The binder covers a patch of helices, loops and strand on a pilus assembly protein from Balneolaceae, where aromatic and aliphatic side chains lie among charged ones. It is a 94-residue minibinder that meets this surface mainly through helix 2.

Target sequence: MISTLIDAGPIIALFDKDDQYHHQVMDFMKNFRGRLVSTWAVLTEVSYMLDFNKQTQLDFIDWVGEGGIELFNLEQWQLTKVREIMYRYSDLPSDFADASLLATAEAKNIDSIISLDSDFAVYKLNSGKSLSNLLID

Starting binder: GLEEVKEILKFFIELSKAMVKAIMKGELEFNNFFTYVTVVYIELRHVYDDMDESGNPADEDDMKIVAAAINIIADIKAMSQEKVIEVYKLVYGN

The two are predicted to dock like this:
């Protein structure tokens, strides 16, 4: 069983029927086999973006709380890594949530991600390799 | 409409059977099944909301059927792994 990171975009698309990627992500999630891993930073971003409908936010929270994804708790000392990532990629539209996922990838030796953001191909792990994006090429 | 719900539930029955069987063999994690049930719940809620937004009185009886389907899926969504396996064995045998 593999562990794979998941970004905010796919989660938003899953819960928002009007998202242009809604059907693509629903089909992907129906067939995905493995553990999904994410961070509190990503949850915060998803909750913010789903603010248009309270029930949708609650459905998302229930999904996470009942085991839809595994939350990795970055420790305070790992903010050094988060800072380094945000500084290194400051010319991209990367943010704290993206950096938290990359820091988690390093901490848990995860090499794949589910994301709608092609910029994850640019981000390099300490190995020199990028995360393999399972949702898009 | 009801035809969309019918297709959603037919697919749910087939895929959930395969997924629970794989879970019992240790080949699939329960969170994968739970995520799939959540997707089905979201799909049914969307069908209901679309019918409700249309405001068509001819849809009233159909909306009650869709609401019943939503409640069934919500009950399954709330089940523990142990309960899901118990129900699977009851329906499909050991």
């Amino acid at each position: 069983m593999i562990s794979t990171l998941i970004d905010a975009g796919p989660i938003i698309a899953l819960f928002d029927k009007d998202d242009q990627y809604h059907h693509q992500v629903m089909d992907f999630m129906k067939n995905f086999r493995g553990r999904l891993v994410s961070t509190w930073a990503v949850l915060t971003e998803v909750s913010y973006m789903l603010d248009f409908n309270k029930q949708t936010q609650l459905d998302f929270i229930d999904w996470v709380g009942e085991g839809g994804i595994e939350l990795f708790n970055l420790e305070q000392w790992q903010l050094t890594k988060v800072r380094e990532i945000m500084y290194r990629y400051s010319d991209l539209p990367s943010d704290f949530a993206d950096a938290s996922l990359l820091a988690t990838a390093e901490a848990k030796n995860i090499d794949s991600i589910i994301s709608l953001d092609s910029d994850f191909a640019v981000y390099k792990l300490n190995s020199g390799k990028s995360l393999s994006n399972l949702l898009i090429d | 409409g009801l035809e969309e719900v019918k297709e959603i539930l037919k697919f749910f029955i087939e895929l959930s059977k395969a997924m629970v069987k794989a879970i019992m063999k240790g080949e699939l994690e329960f969170n994968n099944f739970f995520t799939y049930v959540t997707v089905v719940y979201i799909e049914l809620r969307h069908v209901y909301d679309d019918m409700d937004e249309s405001g068509n009185p001819a849809d009233e009886d159909d909306m009650k059927i869709v609401a019943a389907a939503i409640n069934i899926i919500a009950d399954i969504k709330a089940m523990s792994q142990e309960k899901v396996i118990e129900v699977y064995k009851l329906v499909y045998g050991n």

All structures and binding outcomes here are computed, and none has been checked by experiment. Each mutant is built on the current lead, initially the starting binder, and compared with it. Residues are the binder's unless assigned to the target.

Computed against the starting binder, H46→S is flat for binding. The helix 2 histidine rests against target K17, which the smaller serine hardly reaches, so that contact seems to contribute little here. The edit is set aside.

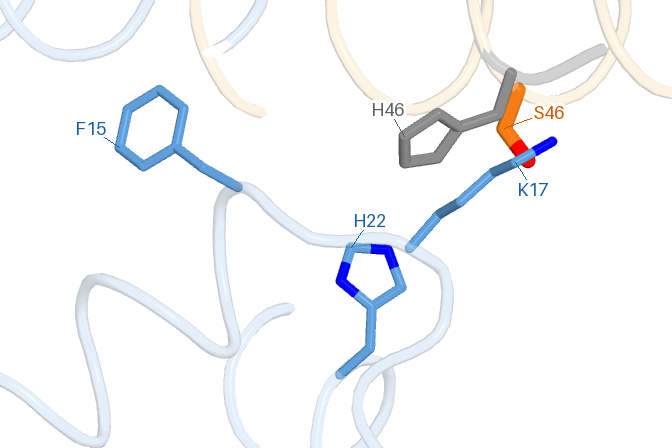
H46→S, with the old side chain gray, the new one orange and target F15, K17 and H22 blue. These views use one predicted model apiece and draw its polar contacts as dashes; a bond that most other predictions lack is treated as absent in the text.

Swap in V39→L and R45→K on helix 2, and predicted binding stays about level. Leucine adds target L14 and M29 to valine's contacts with target M26 and K30, to no evident benefit, while lysine preserves the salt bridge to target D59. Neither edit is kept.

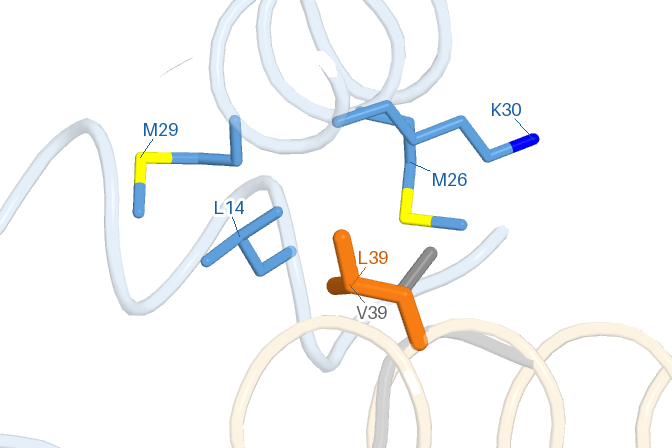
V39→L beside target L14, M26, M29 and K30.

The mutant with V39→D and E43→D shows a large loss in predicted affinity and cannot be placed reliably on the target. Aspartate at 39 would press a charge against nonpolar target M26, and shortening E43 could strain its salt bridge to target K30. Either might be responsible.

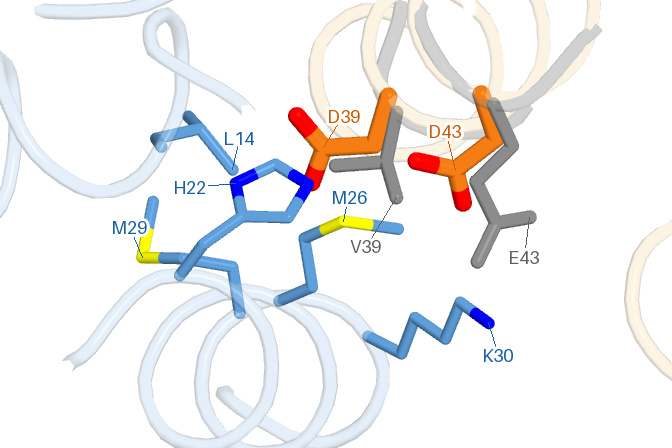
V39→D and E43→D laid onto the earlier pose, with target L14, H22, M26, M29 and K30.

For this target, F34→K is modelled as a far better binder than the current lead. On helix 2, phenylalanine lies against target W63 and E66, whereas lysine lies against target E66 and G68. A flexible, positive side chain plausibly suits this acidic neighborhood. Nearby, N31 reaches target G68, T35 meets target M29, and N32 gains a hydrogen bond to the backbone of target F32. This becomes the current lead.

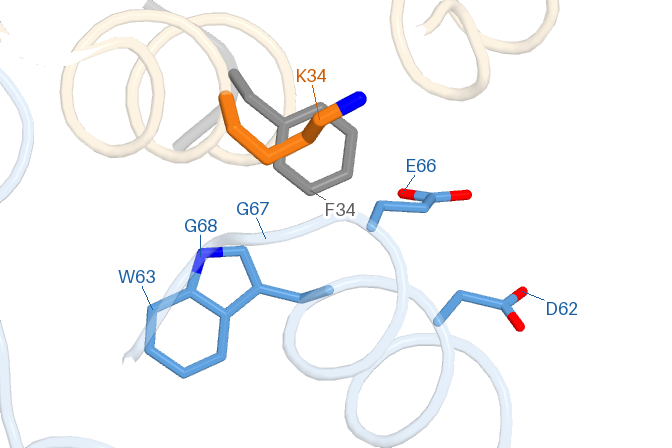
F34→K among target D62, W63, E66, G67 and G68.

Per the model, the loop edits E27→P and E29→D probably impair recognition. Proline gives up a glancing contact with target M1 and may constrain the loop. Aspartate keeps the salt bridge to target R35 but loses the packing against it, and E53's bridge to target K17 disappears. Both edits are dropped.

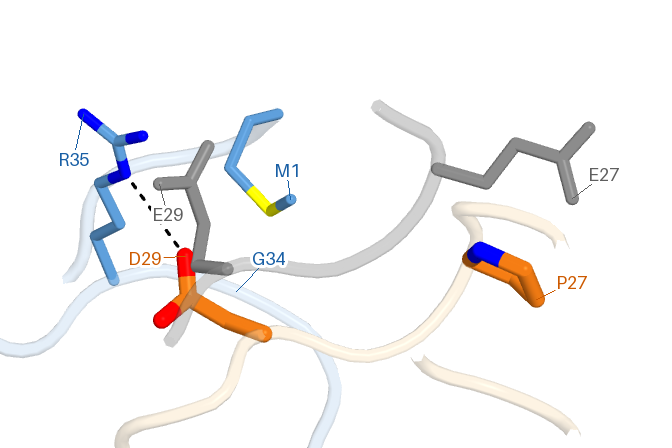
E27→P and E29→D near target M1, G34 and R35.

Compared with the current lead, I42→L computes as positive for binding. The helix 2 isoleucine touches target L14, F15 and M26, and leucine retains only target F15. H46's packing against target H22 and E53's bridge to target K17 also go, so the contacts do not explain the gain. The edit carries forward.

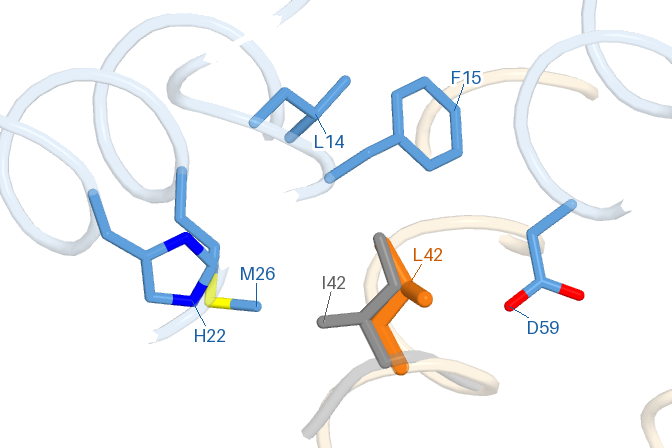
I42→L with target L14, F15, H22, M26 and D59.

Introduce L15→T, N32→A and H46→N, and the predicted binding ends up stronger. T15 on helix 1 now grazes target R33. A32 stays against that arginine but forfeits hydrogen bonds to the target backbone, while N46 retains histidine's contacts with target K17 and H22. F11, M19 and V39 gain packing against target K30, R33 and M29 respectively, as E29 and N31 lose some. No single edit can be credited, and all three join the current lead.

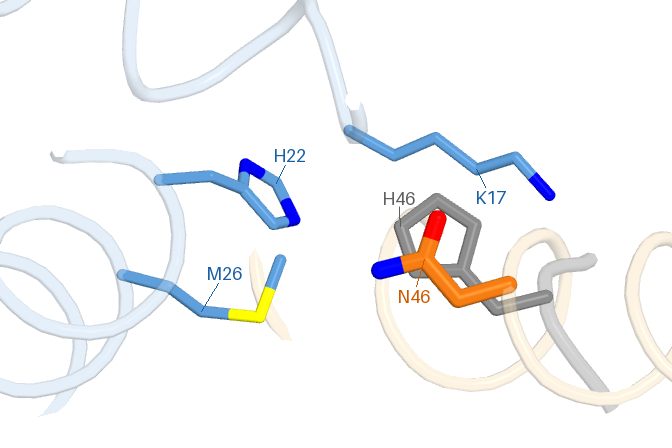
H46→N beside target K17, H22 and M26.

Modelled against the target, the mutant with E29→D and Y36→R loses affinity. Aspartate still pairs with target R35. On helix 2, arginine trades tyrosine's packing against target K30 for a hydrogen bond to its backbone, and brings positive charge near target R33, which loses contact with M19. Repulsion is a plausible cause, and the pair is discarded.

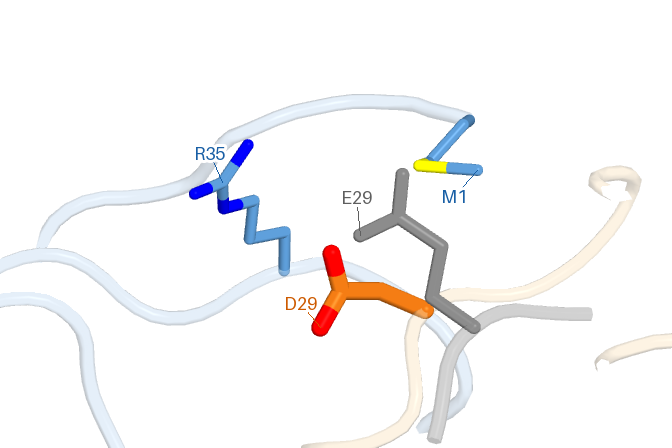
E29→D with target M1 and R35.

With L42→P, E43→D and E53→L, the mutant is predicted to be a far worse binder, and no dependable bound arrangement emerges. The replaced helix 2 residues supply packing against target L14 and F15 and salt bridges to target K30 and K17. Proline, lacking a backbone amide hydrogen, may also disrupt the helix itself.

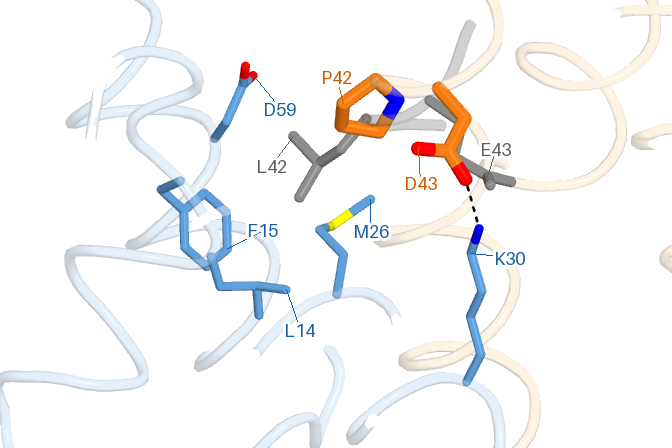
L42→P and E43→D with target L14, F15, M26, K30 and D59.

According to the model, E43→K with D49→L probably weakens recognition. Lysine still touches target M26, but replaces the salt bridge to target K30 with a like charge. That reversal may outweigh the closer contact that L49, farther along helix 2, makes with target K17. The current lead stands.

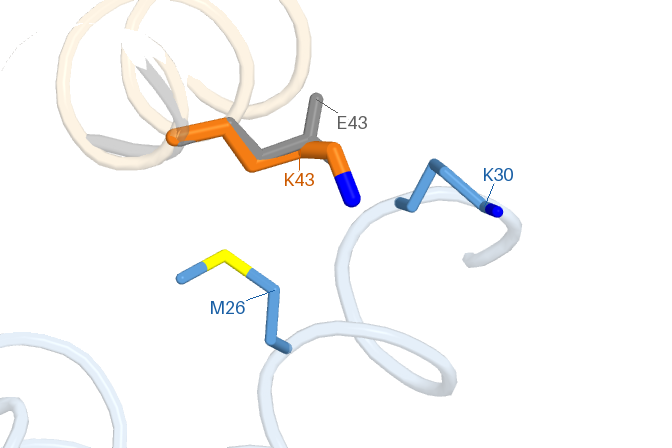
E43→K facing target M26 and K30.

The computed effect of L28→A, E29→D and Y36→F is about neutral. Alanine gives up the loop leucine's contact with target R33, aspartate keeps the bridge to target R35, and phenylalanine covers target K30 as tyrosine does. The tyrosine hydroxyl appears dispensable, though none of these edits is adopted.

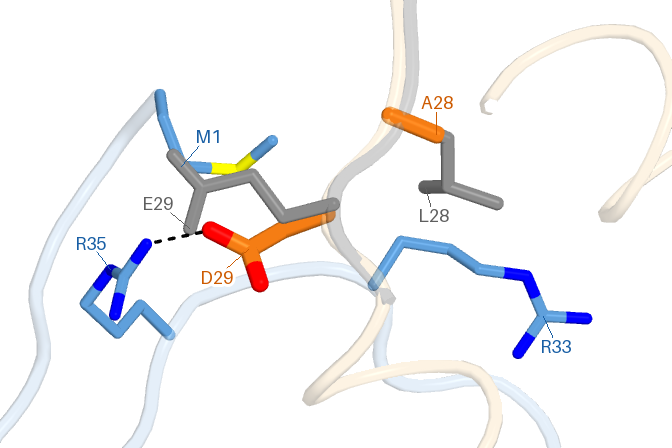
L28→A and E29→D near target M1, R33 and R35.

Put in D49→T, E53→I and A78→M, and the mutant is expected to bind much like the current lead, which stays. Threonine settles against target K17 as isoleucine abandons the salt bridge to it. On helix 3, methionine reaches target D62 and E66, and K77 shifts its bridge from the latter to the former. Gains and losses may cancel.

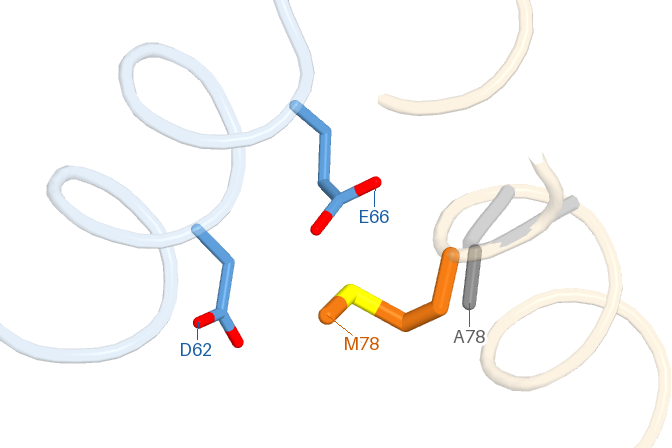
A78→M beside target D62 and E66.

The mutant combining K34→Q, E43→A and E53→K shows a loss in computed affinity. Glutamine hydrogen-bonds to target E66 but lacks lysine's charge, alanine cannot bridge to target K30, and K53 puts a positive charge beside target K17. Each edit erodes charge complementarity, so any could contribute.

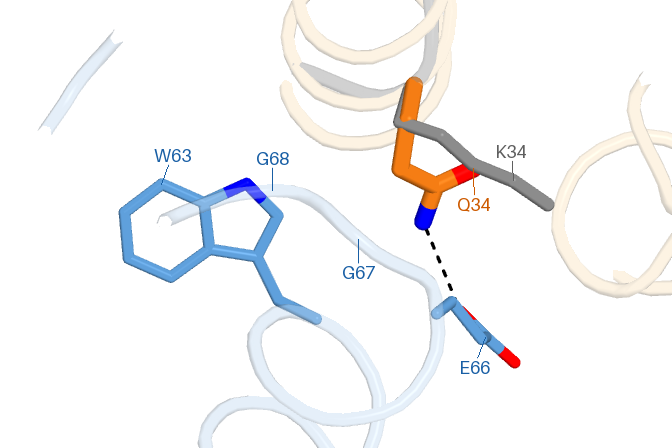
K34→Q with target W63, E66, G67 and G68.

On this target, M19→E is a worse predicted binder than the current lead. The helix 1 methionine leans on target R33, and glutamate keeps that contact while adding a salt bridge. The contacts alone do not explain the loss, although stripping water from a carboxylate may cost more than the bridge returns.

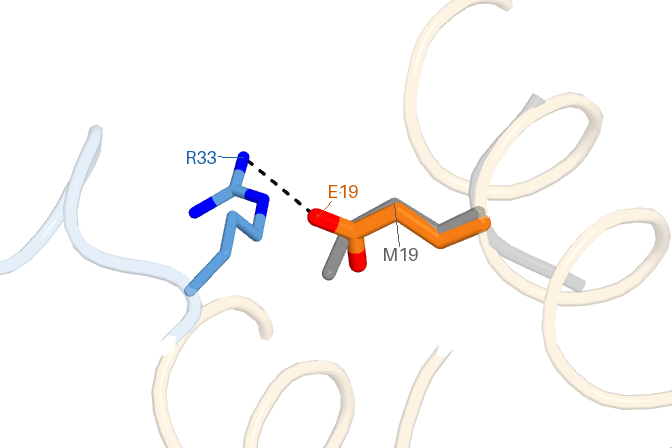
M19→E next to target R33.

Per the model, E29→D alone probably leaves recognition intact, and it is not retained. The shorter acid still touches target M1 and pairs with target R35, though N31 loses its hydrogen bond to the backbone of target G34. This suggests that E27→P and Y36→R drive the earlier losses in which they accompany it.

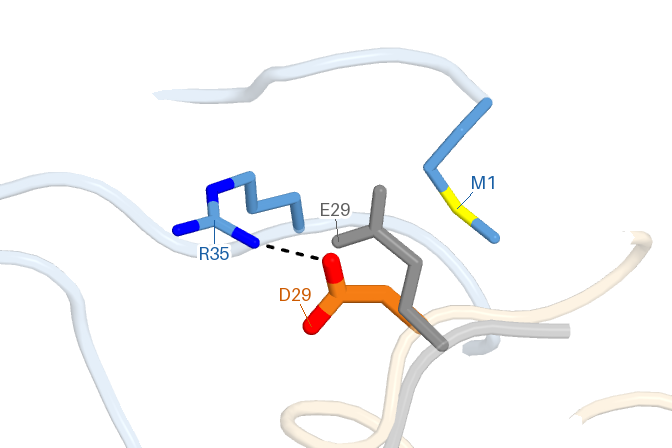
E29→D beside target M1 and R35.

Computed against the current lead, F11→E with N31→G favors binding. On helix 1, glutamate turns a packing contact with target K30 into a salt bridge. Glycine, early in helix 2, surrenders the hydrogen bond to target G34 and only skims target G67 and G68, while V39 gains contact with target M26. Either charge pairing or backbone freedom could help, and both edits carry forward.

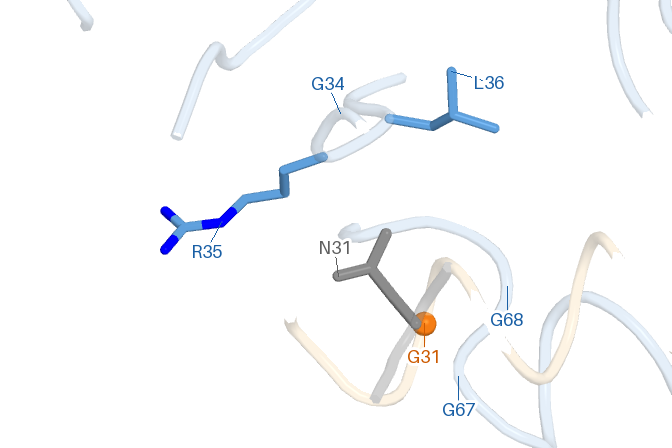
N31→G near target G34, R35, L36, G67 and G68.

Swap in E29→Q and L42→W, and the modelled binding ends up far weaker. Neutral glutamine loses the bridge to target R35. Tryptophan leaves target L14 and spreads across target F15, K17, H22 and M26, while Y41 and R45 lose their hold on target D59. The bulky ring may displace helix 2, though its effect is not isolated.

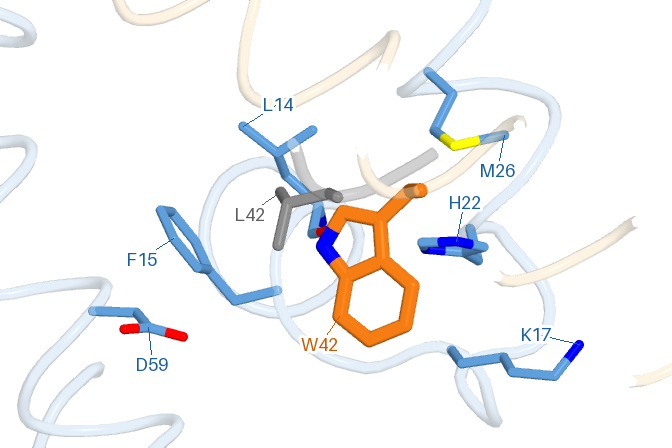
L42→W among target L14, F15, K17, H22, M26 and D59.

The mutant carrying V39→I and E43→T shows a drop in predicted affinity. Isoleucine adds contact with target L14, but threonine loses the bridge to target K30 and scarcely reaches target M26. Y41 also parts from target D59. The loss fits the other edits at 43, although isoleucine may share the blame.

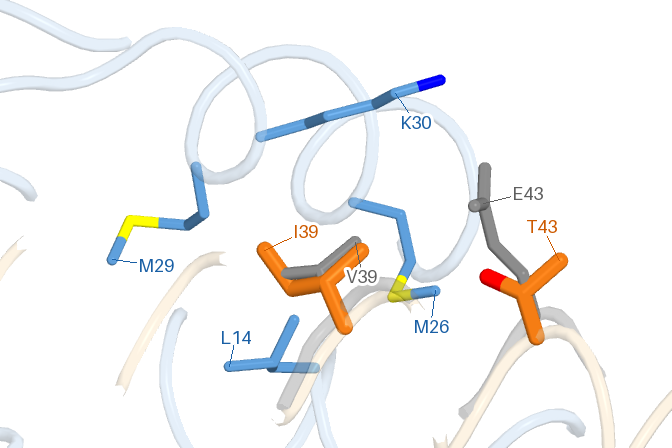
V39→I and E43→T with target L14, M26, M29 and K30.

The best design overall carries F11→E, L15→T, N31→G, N32→A, F34→K, I42→L and H46→N. Its interface is modelled with confidence, and it is predicted to bind far better than the start.

Final binder: GLEEVKEILKEFIETSKAMVKAIMKGELEFGAFKTYVTVVYLELRNVYDDMDESGNPADEDDMKIVAAAINIIADIKAMSQEKVIEVYKLVYGN

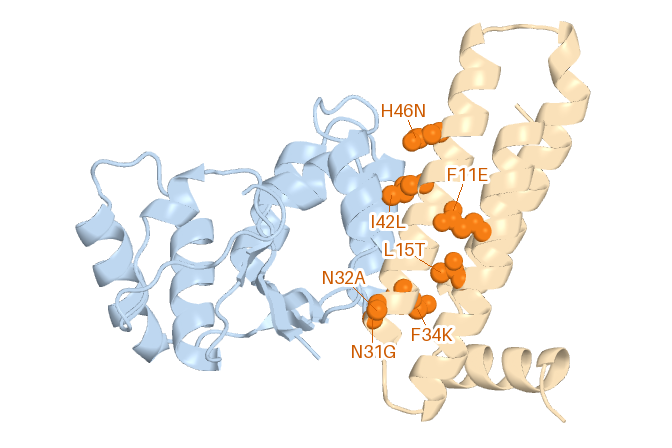
The final complex, with the target pale blue, the binder pale orange and side chains that differ from the start as orange spheres.

The predictions favor an intact helix 2 that lays modest, uncharged side chains (T35, T38, V39 and L42) over target L14, F15, M26, M29 and W63. The clearest individual preferences are leucine over isoleucine at 42, lysine over phenylalanine at 34 beside target E66, and methionine over glutamate at 19 against target R33.

Around that center, the favored designs complement the target's charges. E11 and E43 meet target K30, D50 and E53 meet target K17, an acid at 29 meets target R35, and a base at 45 joins Y41 at target D59. Glutamate at 43 looks worth keeping, since every mutant replacing it has weaker predicted binding, although always alongside other edits. With the same caution, the predictions disfavor aspartate at 39, proline at 27 or 42, tryptophan at 42, and positive side chains facing target K17, K30 or R33.